# Engineering a nanobody against a Streptomyces SsgA family regulator

An arginine stood out at the binding site, a positive charge among strands that also displayed phenylalanine, valine and leucine. It belonged to the target, an SsgA family sporulation and cell division regulator from Streptomyces, and the binder facing it was a 114-residue nanobody. All structures and binding effects described here were computed rather than measured.

Target sequence: MSQHLTPVLRAVTAVVSVPDRRGAPLPARLRYDPADPYAVRLSLGRPGTGPVDWVFARDLLAEGLRRPAGEGDVLVFPRHGCLPDTLRIVLRRPGAGAALVELPASETERFLRDTWELVPPGTEAAHAGIESGLARLTARRD

Starting nanobody: QVQLVESGGGLVQVGGSLRLSCVVSGSVGSIWAMGWYRQAPGKRREMVADIFVGGITEYAGSVKGRFTISRDNAKKTSYLQMNNVKPEDTGVYYCRLYTRGSYWGQGTQVTVSS

Computed backbone of the complex, before any changes:
């Protein structure tokens, strides 16, 4: 099976904007834990408060680097010529509006490559454990 | 079917103003963002402005402070207010709709004369 696997961590600086406010830099971290192999965690530091965590699909982040992609409260938009190293993530809160998070696209790509070396796409189920595999097998019975 | 129709293009003198409109017709799912892009002859299509769900806007550096993007959700319309236009602003302006798919309008010509 797998050996002891160290999570992938990458510290970056995000620029976070909310409506009617200029973007402000915040410390951020991307985390991938092979024990939760389908997900990535984005932690955003806020002035005067602890970090705010967002958990979403690794595949959503990967798709959003190539083309606009969305799932639930997380939308990911790729870089464009005017912002060549900027990945844009919109995080939505019901009743509270949205925030735009700008991350270095190159650092995000390196993060994903490191996660793919650790747990290649298509092999996540083996790392998620036997319970997930059994649930899928039983769901296929008519 | 989803269609995007731009209007409001035309001739404008340097330093003048112009307002572009884009109307979305047809049935769309969740709208993630609406945007305006432009293409000058011989150049690649470039982003001008995006407005995201929740009202956050983003502008190309070359237009920041001069152009304003807005949207009217009830009319399914986005607007690009172009102020203090420059010769570099000449081109075909395309509306873009970001949803599960991505849709483009046919374009409207903006020509800035000296």
């Amino acid at each position: 099976m797998s050996q002891h696997l160290t999570p992938v961590l990458r510290a970056v600086t995000a620029v976070v904007s909310v409506p009617d406010r200029r973007g402000a830099p915040l410390p951020a971290r991307l985390r991938y834990d092979p024990a939760d192999p389908y997900a990535v965690r984005l932690s955003l530091g806020r002035p005067g408060t602890g970090p705010v965590d967002w958990v979403f699909a690794r595949d959503l982040l990967a798709e959003g680097l190539r083309r606009p992609a969305g799932e639930g409260d997380v939308l990911v938009f790729p870089r464009h010529g005017c912002l060549p190293d900027t990945l844009r993530i919109v995080l939505r809160r019901p009743g509270a509006g949205a925030a735009l998070v700008e991350l270095p696209a190159s650092e995000t790509e390196r993060f994903l490559r490191d996660t793919w070396e650790l747990v290649p796409p298509g092999t996540e189920a083996a790392h998620a454990g036997i319970e997930s595999g059994l649930a899928r097998l039983t769901a296929r019975r008519d | 079917q989803v269609q995007l129709v731009e209007s409001g293009g035309g001739l404008v003198q340097v330093g003048g103003s112009l307002r572009l409109s884009c109307v979305v017709s047809g049935s769309v799912g969740s709208i993630w963002a609406m945007g305006w892009y432009r293409q000058a002859p011989g150049k690649r299509r470039e982003m001008v402005a995006d407005i995201f769900v929740g009202g956050i806007t983003e502008y190309a550096g070359s237009v920041k402070g001069r152009f304003t993007i807005s949207r009217d959700n009830a009319k399914k319309t986005s607007y690009l207010q172009m102020n203090n236009v420059k010769p570099e602003d000449t081109g075909v302006y395309y509306c873009r709709l970001y949803t599960r798919g991505s849709y483009w309008g046919q374009g409207t010509q903006v020509t800035v004369s000296s």

Numbering is sequential along each chain and follows no antibody scheme. Initially, the binder's Asp50 and Glu58, in CDR2, formed salt bridges with that arginine, target Arg88. Binder Trp32 and Ala33 (CDR1), Phe52 (CDR2) and Tyr98 (CDR3) gathered around target Phe77. Each round mutated the template, meaning the best design so far.

## Round 1

The variant with arginine in place of Ala33, glutamate in place of Asp50 and alanine in place of Phe52 had reduced predicted affinity.

Position 50 lost its salt bridge to target Arg88, and Ala52 gave up the phenyl ring's packing against target Phe77, Val90 and Leu100. The nanobody adopted a different pose, with its Arg33 pairing with target Asp36 instead of resting on Phe77. The starting design remained the template.

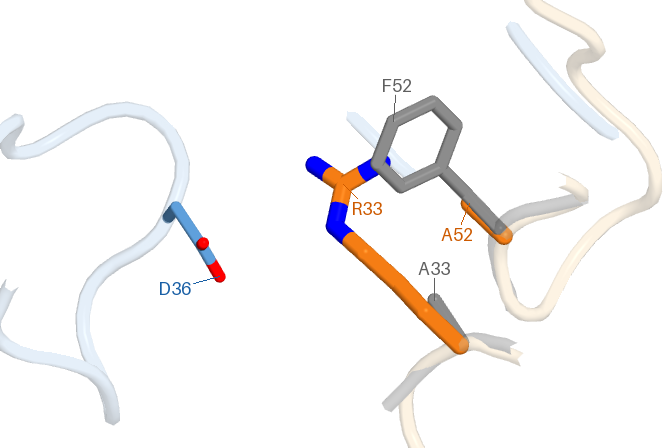
Alanine in place of Phe52 and arginine in place of Ala33, with the old binder laid onto the new pose, old side chains gray, new ones orange and target Asp36 blue. Throughout, dashed lines are the polar contacts of just the one model drawn; the discussion ignores those that don't recur across predictions.

## Round 2

In a word, the prediction for aspartate in place of Arg96 and histidine in place of Tyr98, both in CDR3, was better.

The smaller histidine ring packed against target Phe77, as tyrosine had. Binder Arg96 had lacked a steady partner, and Asp96 only grazed target His80, so the contacts did not explain the gain. Both mutations entered the template.

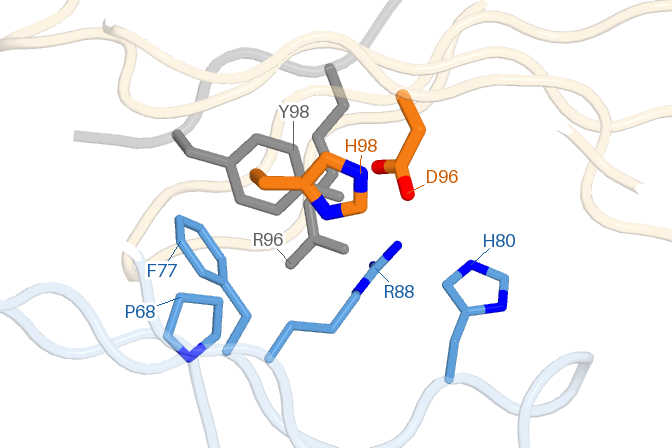
Histidine in place of Tyr98 and aspartate in place of Arg96, with target Pro68, Phe77, His80 and Arg88.

## Round 3

When asparagine in place of Glu58 and threonine in place of Gly101 were introduced, predicted binding declined.

Glu58 had paired with target Arg88 and lain against Leu100, whereas the shorter, neutral asparagine merely brushed Leu100 and Glu102. Position 101, in CDR3, had no steady contact either way. Binder His98 left target Phe77 to hydrogen-bond with Arg88, and framework Tyr37 and Arg45 met target Cys82, apparently without repaying the losses.

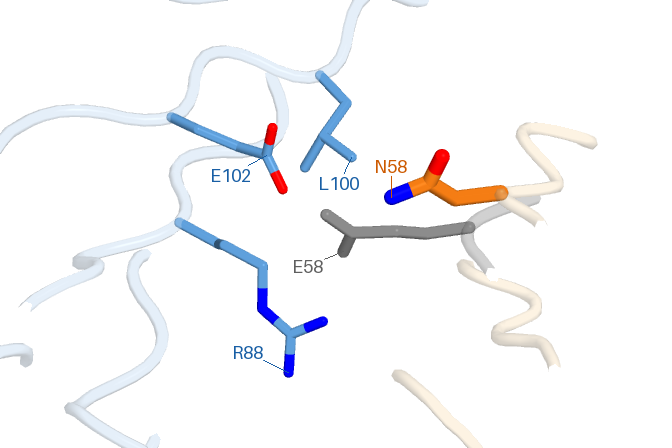
Asparagine in place of Glu58, with target Arg88, Leu100 and Glu102.

## Round 4

With valine in place of Trp32, tyrosine in place of Glu58 and tryptophan in place of Asp96, modelled binding appeared greatly diminished.

Trp32 had covered target Pro68, Ala69, Gly70, Leu75 and Phe77. Valine kept Leu75 and Phe77 and reached Val90, while binder Trp96 settled on target Pro68 and Phe77. Tyr58 traded the salt bridge for wider packing and a hydrogen bond to target Glu102. The pose shifted, costing binder Ala33 and Ile56 some packing, so the new rings may have displaced a better arrangement.

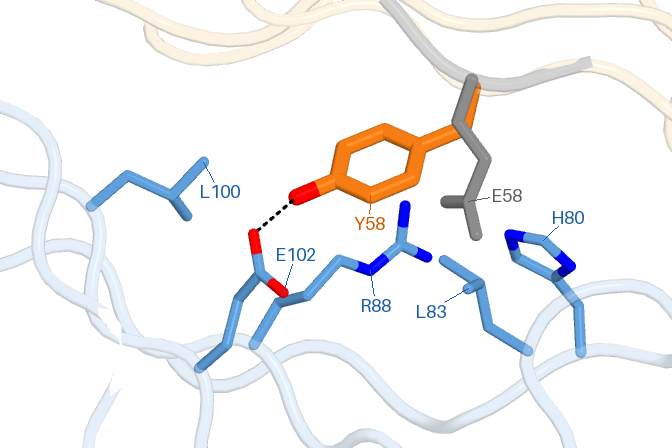
Tyrosine in place of Glu58, with the old binder laid onto the new pose and target Leu83, Arg88, Leu100 and Glu102.

## Round 5

The expected effect of serine in place of Gly54, isoleucine in place of Glu58 and leucine in place of Arg100 was much weaker binding.

The mutations removed the charges behind the salt bridges from binder Glu58 to target Arg88 and from binder Arg100 to target Glu63. They also added a side chain where CDR2 skimmed target Pro19 and Ala98. The complex could not be modelled reliably, leaving the new contacts unknown.

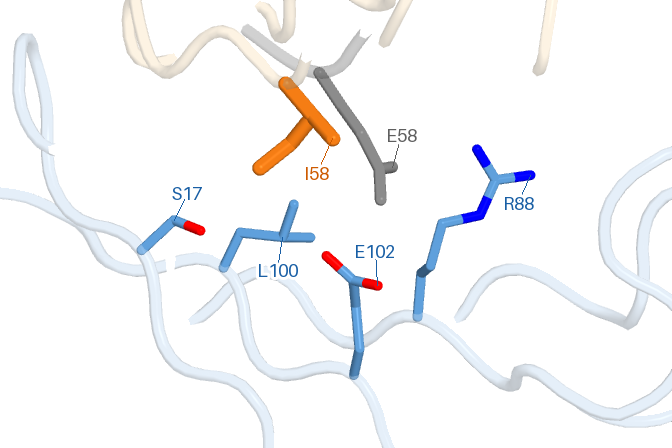
Isoleucine in place of Glu58, with target Ser17, Arg88, Leu100 and Glu102.

## Round 6

Phenylalanine in place of Asp50, isoleucine in place of Val53 and glutamine in place of Glu58 together sharply reduced predicted affinity.

No dependable pose emerged. Binder Val53 had made only glancing contacts, so a more plausible cause was the removal of both acidic partners of target Arg88.

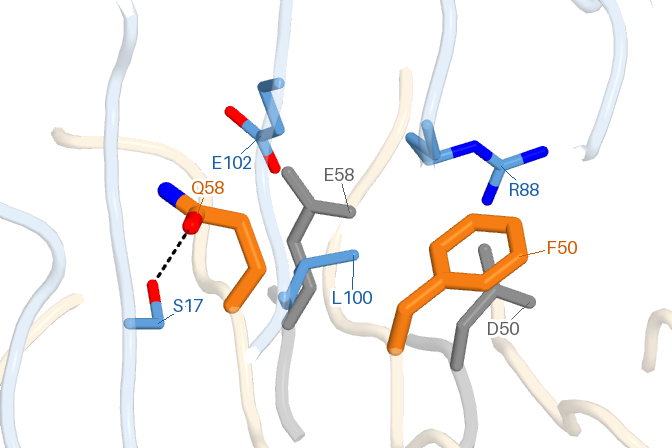
Glutamine in place of Glu58 and phenylalanine in place of Asp50, with target Arg88, Leu100 and Glu102.

## Round 7

For tyrosine in place of Phe52 and phenylalanine in place of Ile56, the computed verdict was worse.

Tyr52 hydrogen-bonded to target Arg88 but no longer packed against Leu100, and binder Asp50 lost its salt bridge. Phe56 kept isoleucine's contacts with target Pro19, Ala98, Ala99 and Leu100, adding Ser17 and Val18. The new hydroxyl may have competed with the aspartate for the arginine, a cost that broader packing did not offset.

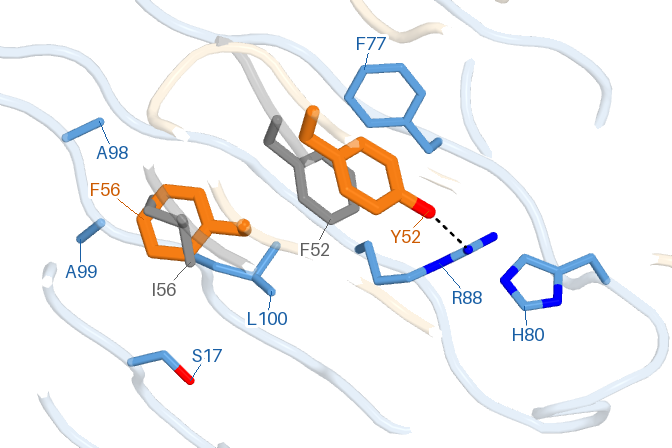
Phenylalanine in place of Ile56 and tyrosine in place of Phe52, with target Ser17, Phe77, Arg88 and Leu100.

## Round 8

When the template received glycine in place of Thr99 and lysine in place of Arg100, predicted binding fell.

Glycine lost threonine's light touch on target Pro68. Lysine, although still positive, did not keep the salt bridge to target Glu63 and only grazed Pro68. Its shorter reach, or a more flexible CDR3, could have been responsible.

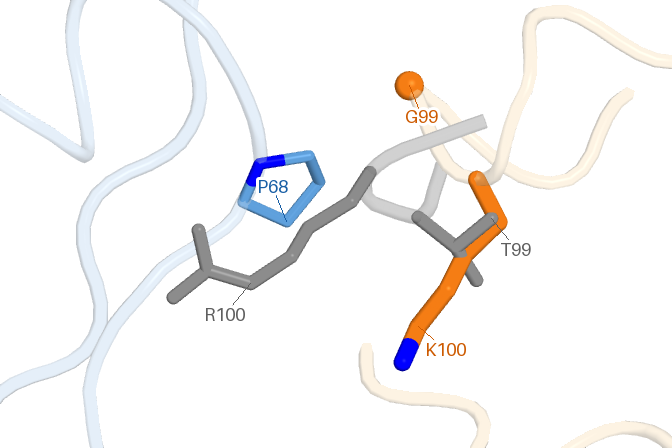
Lysine in place of Arg100 and glycine in place of Thr99, with target Pro68 and the old binder laid onto the new pose.

## Round 9

In the presence of serine in place of Gly54 and threonine in place of Asp96, computed binding appeared far weaker.

Both original residues had scarcely met the target, and the variant could not be placed with confidence, so contacts offered little explanation. Glycine permits backbone angles that other residues resist, and CDR2 may have needed that freedom.

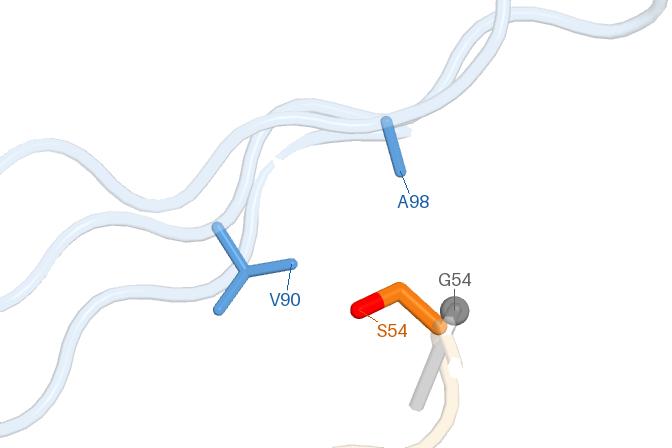
Serine in place of Gly54, with target Val90 and Ala98.

## Round 10

The predicted effect of arginine in place of Gly54 and aspartate in place of Glu58 was a large loss of binding.

Asp58 preserved glutamate's contacts, including the salt bridge to target Arg88. Arg54 lay against target Arg92, bringing positive side chains together. Suspicion again fell on losing the glycine, although that change was never tested alone.

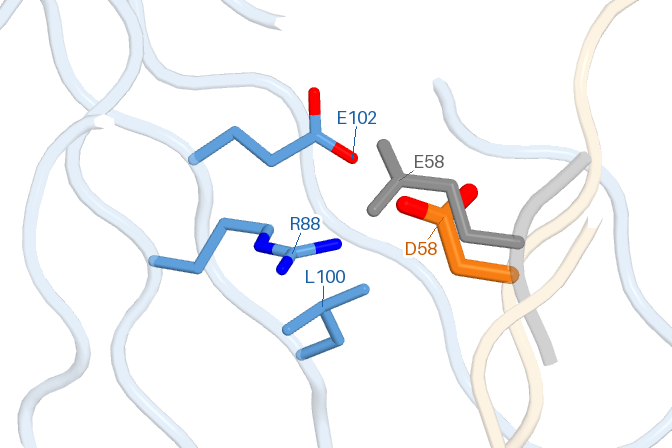
Aspartate in place of Glu58, with target Arg88, Leu100 and Glu102.

## Round 11

The variant with glutamate in place of Asp50, alanine in place of Phe52 and glutamate in place of Asp96 had far lower predicted affinity.

Its position on the target was uncertain. As in round 1, alanine removed a central ring, which in this template touched target Phe77, Arg88, Val90 and Leu100. The longer acid at binder position 50 may also have fitted poorly.

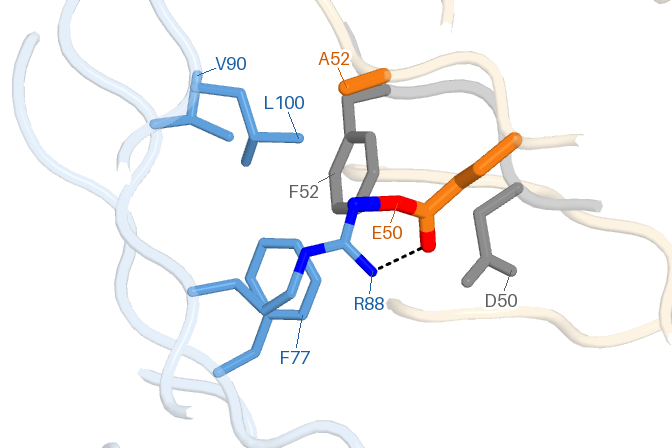
Alanine in place of Phe52 and glutamate in place of Asp50, with target Phe77, Arg88, Val90 and Leu100.

## Round 12

Put briefly, lysine in place of Asp50 with tyrosine in place of Ile56 was predicted to be far worse.

The charge reversal abolished a salt bridge to target Arg88, leaving lysine just brushing His80, and binder Phe52 lost its hold on target Val90 and Leu100. Tyr56 hydrogen-bonded to the backbone of target Ser17 and Ala98, but these and other new hydrogen bonds apparently could not compensate for the disturbed centre.

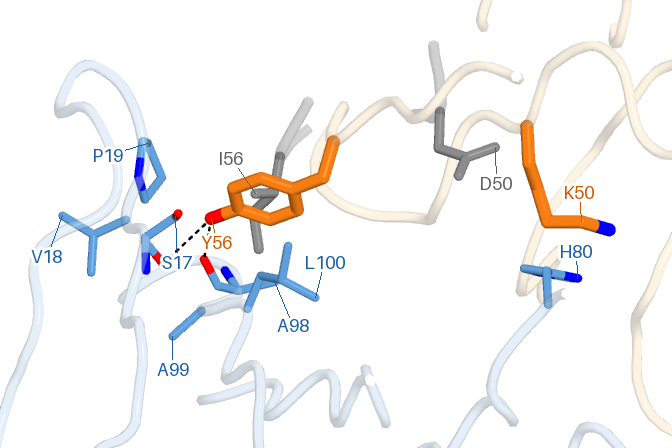
Tyrosine in place of Ile56 and lysine in place of Asp50, with target Ser17, His80, Ala98 and Leu100.

## Round 13

When tyrosine in place of Trp32, leucine in place of Phe52 and tyrosine in place of His98 were introduced, predicted binding declined steeply.

No trustworthy complex resulted. Each replaced residue had packed against target Phe77, so reshaping them together probably spoiled the fit around that ring.

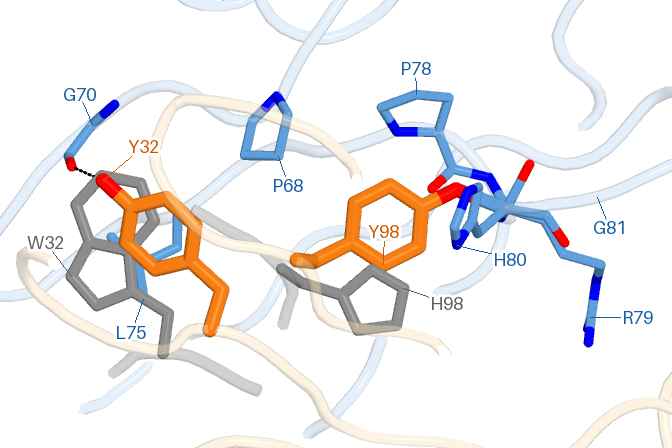
Tyrosine in place of both Trp32 and His98, with target Pro68, Gly70, Leu75 and His80.

## Round 14

With methionine in place of Ile56 and threonine in place of Glu58, modelled binding appeared enhanced.

Flexible, unbranched methionine retained isoleucine's contacts and also reached target Val18 and Val90. Threonine exchanged the salt bridge to target Arg88 for a hydrogen bond and removed a negative charge near target Glu102. Fuller packing or reduced repulsion could have helped, although other neutral residues at position 58 had appeared only in losing variants. Both mutations joined the template, unchanged since round 2.

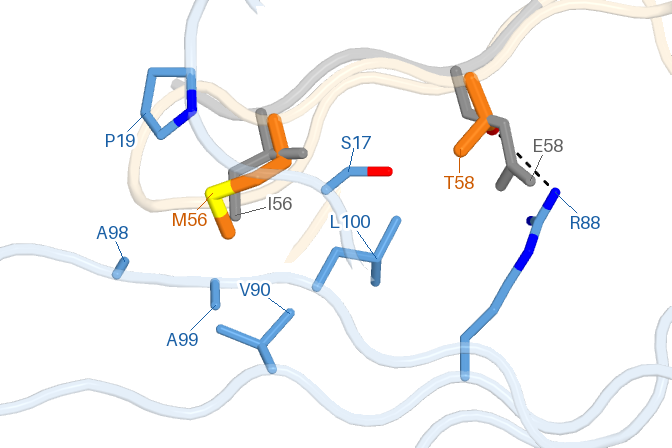
Methionine in place of Ile56 and threonine in place of Glu58, with target Pro19, Arg88, Val90 and Leu100.

## Round 15

The expected effect of arginine in place of Asp96, serine in place of Gly101 and threonine in place of Ser102 was stronger binding.

Ser101 gained a light contact with target Pro68, Thr102 kept one, and binder His98 now packed against that proline. The restored Arg96 sat near the like charge of target Arg88, which hardly explained a gain; perhaps CDR3 was better seated overall. All three mutations were kept.

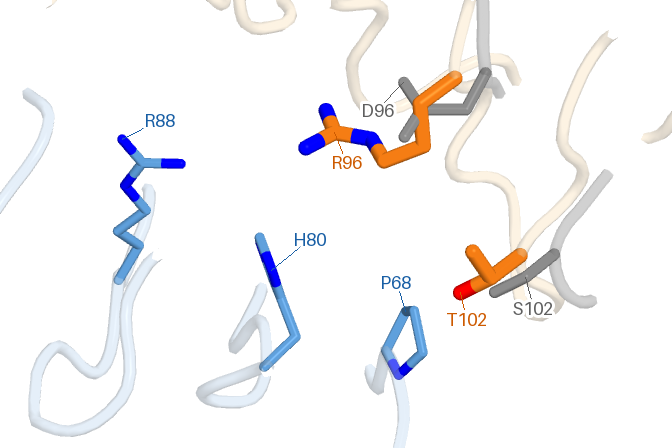
Arginine in place of Asp96 and threonine in place of Ser102, with target Pro68, His80 and Arg88.

## The resulting design

Round 15 gave the best design, predicted to be far better than the start. It carried Met56, Thr58, His98, Ser101 and Thr102, with position 96 back at its original arginine.

Final nanobody: QVQLVESGGGLVQVGGSLRLSCVVSGSVGSIWAMGWYRQAPGKRREMVADIFVGGMTTYAGSVKGRFTISRDNAKKTSYLQMNNVKPEDTGVYYCRLHTRSTYWGQGTQVTVSS

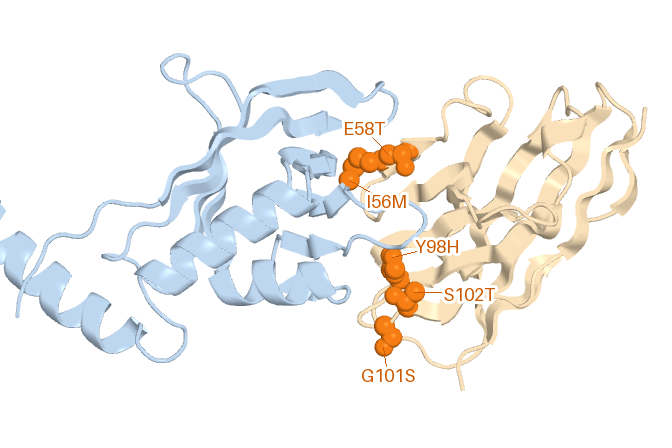
The final complex, with the target pale blue, the binder pale orange and side chains that differ from the start as orange spheres.

## What the target wanted

Because mutations always came in groups, preferences at single positions remained inferences. The predictions favored binder Trp32, Phe52 and His98 as rings around target Phe77, with a small Ala33 beside them. For target Arg88, they favored a short acid at binder position 50 and a neutral hydrogen-bonding threonine at 58. Flexible, hydrophobic Met56 suited the target patch formed by Val18, Pro19, Val90 and Ala98 to Leu100.

At the edges of the final model, framework Tyr37, Arg45 and Met47 met the target loop from His80 to Leu83, and binder Arg100 hydrogen-bonded to the backbone of target Gly70. Binder position 96 accepted either charge in improved designs.

The predictions argued against replacing the binder's Asp50 or Gly54, shrinking its Trp32 or Phe52, and accepting new aromatic contacts at position 56 in designs that lost the salt bridge between binder Asp50 and target Arg88.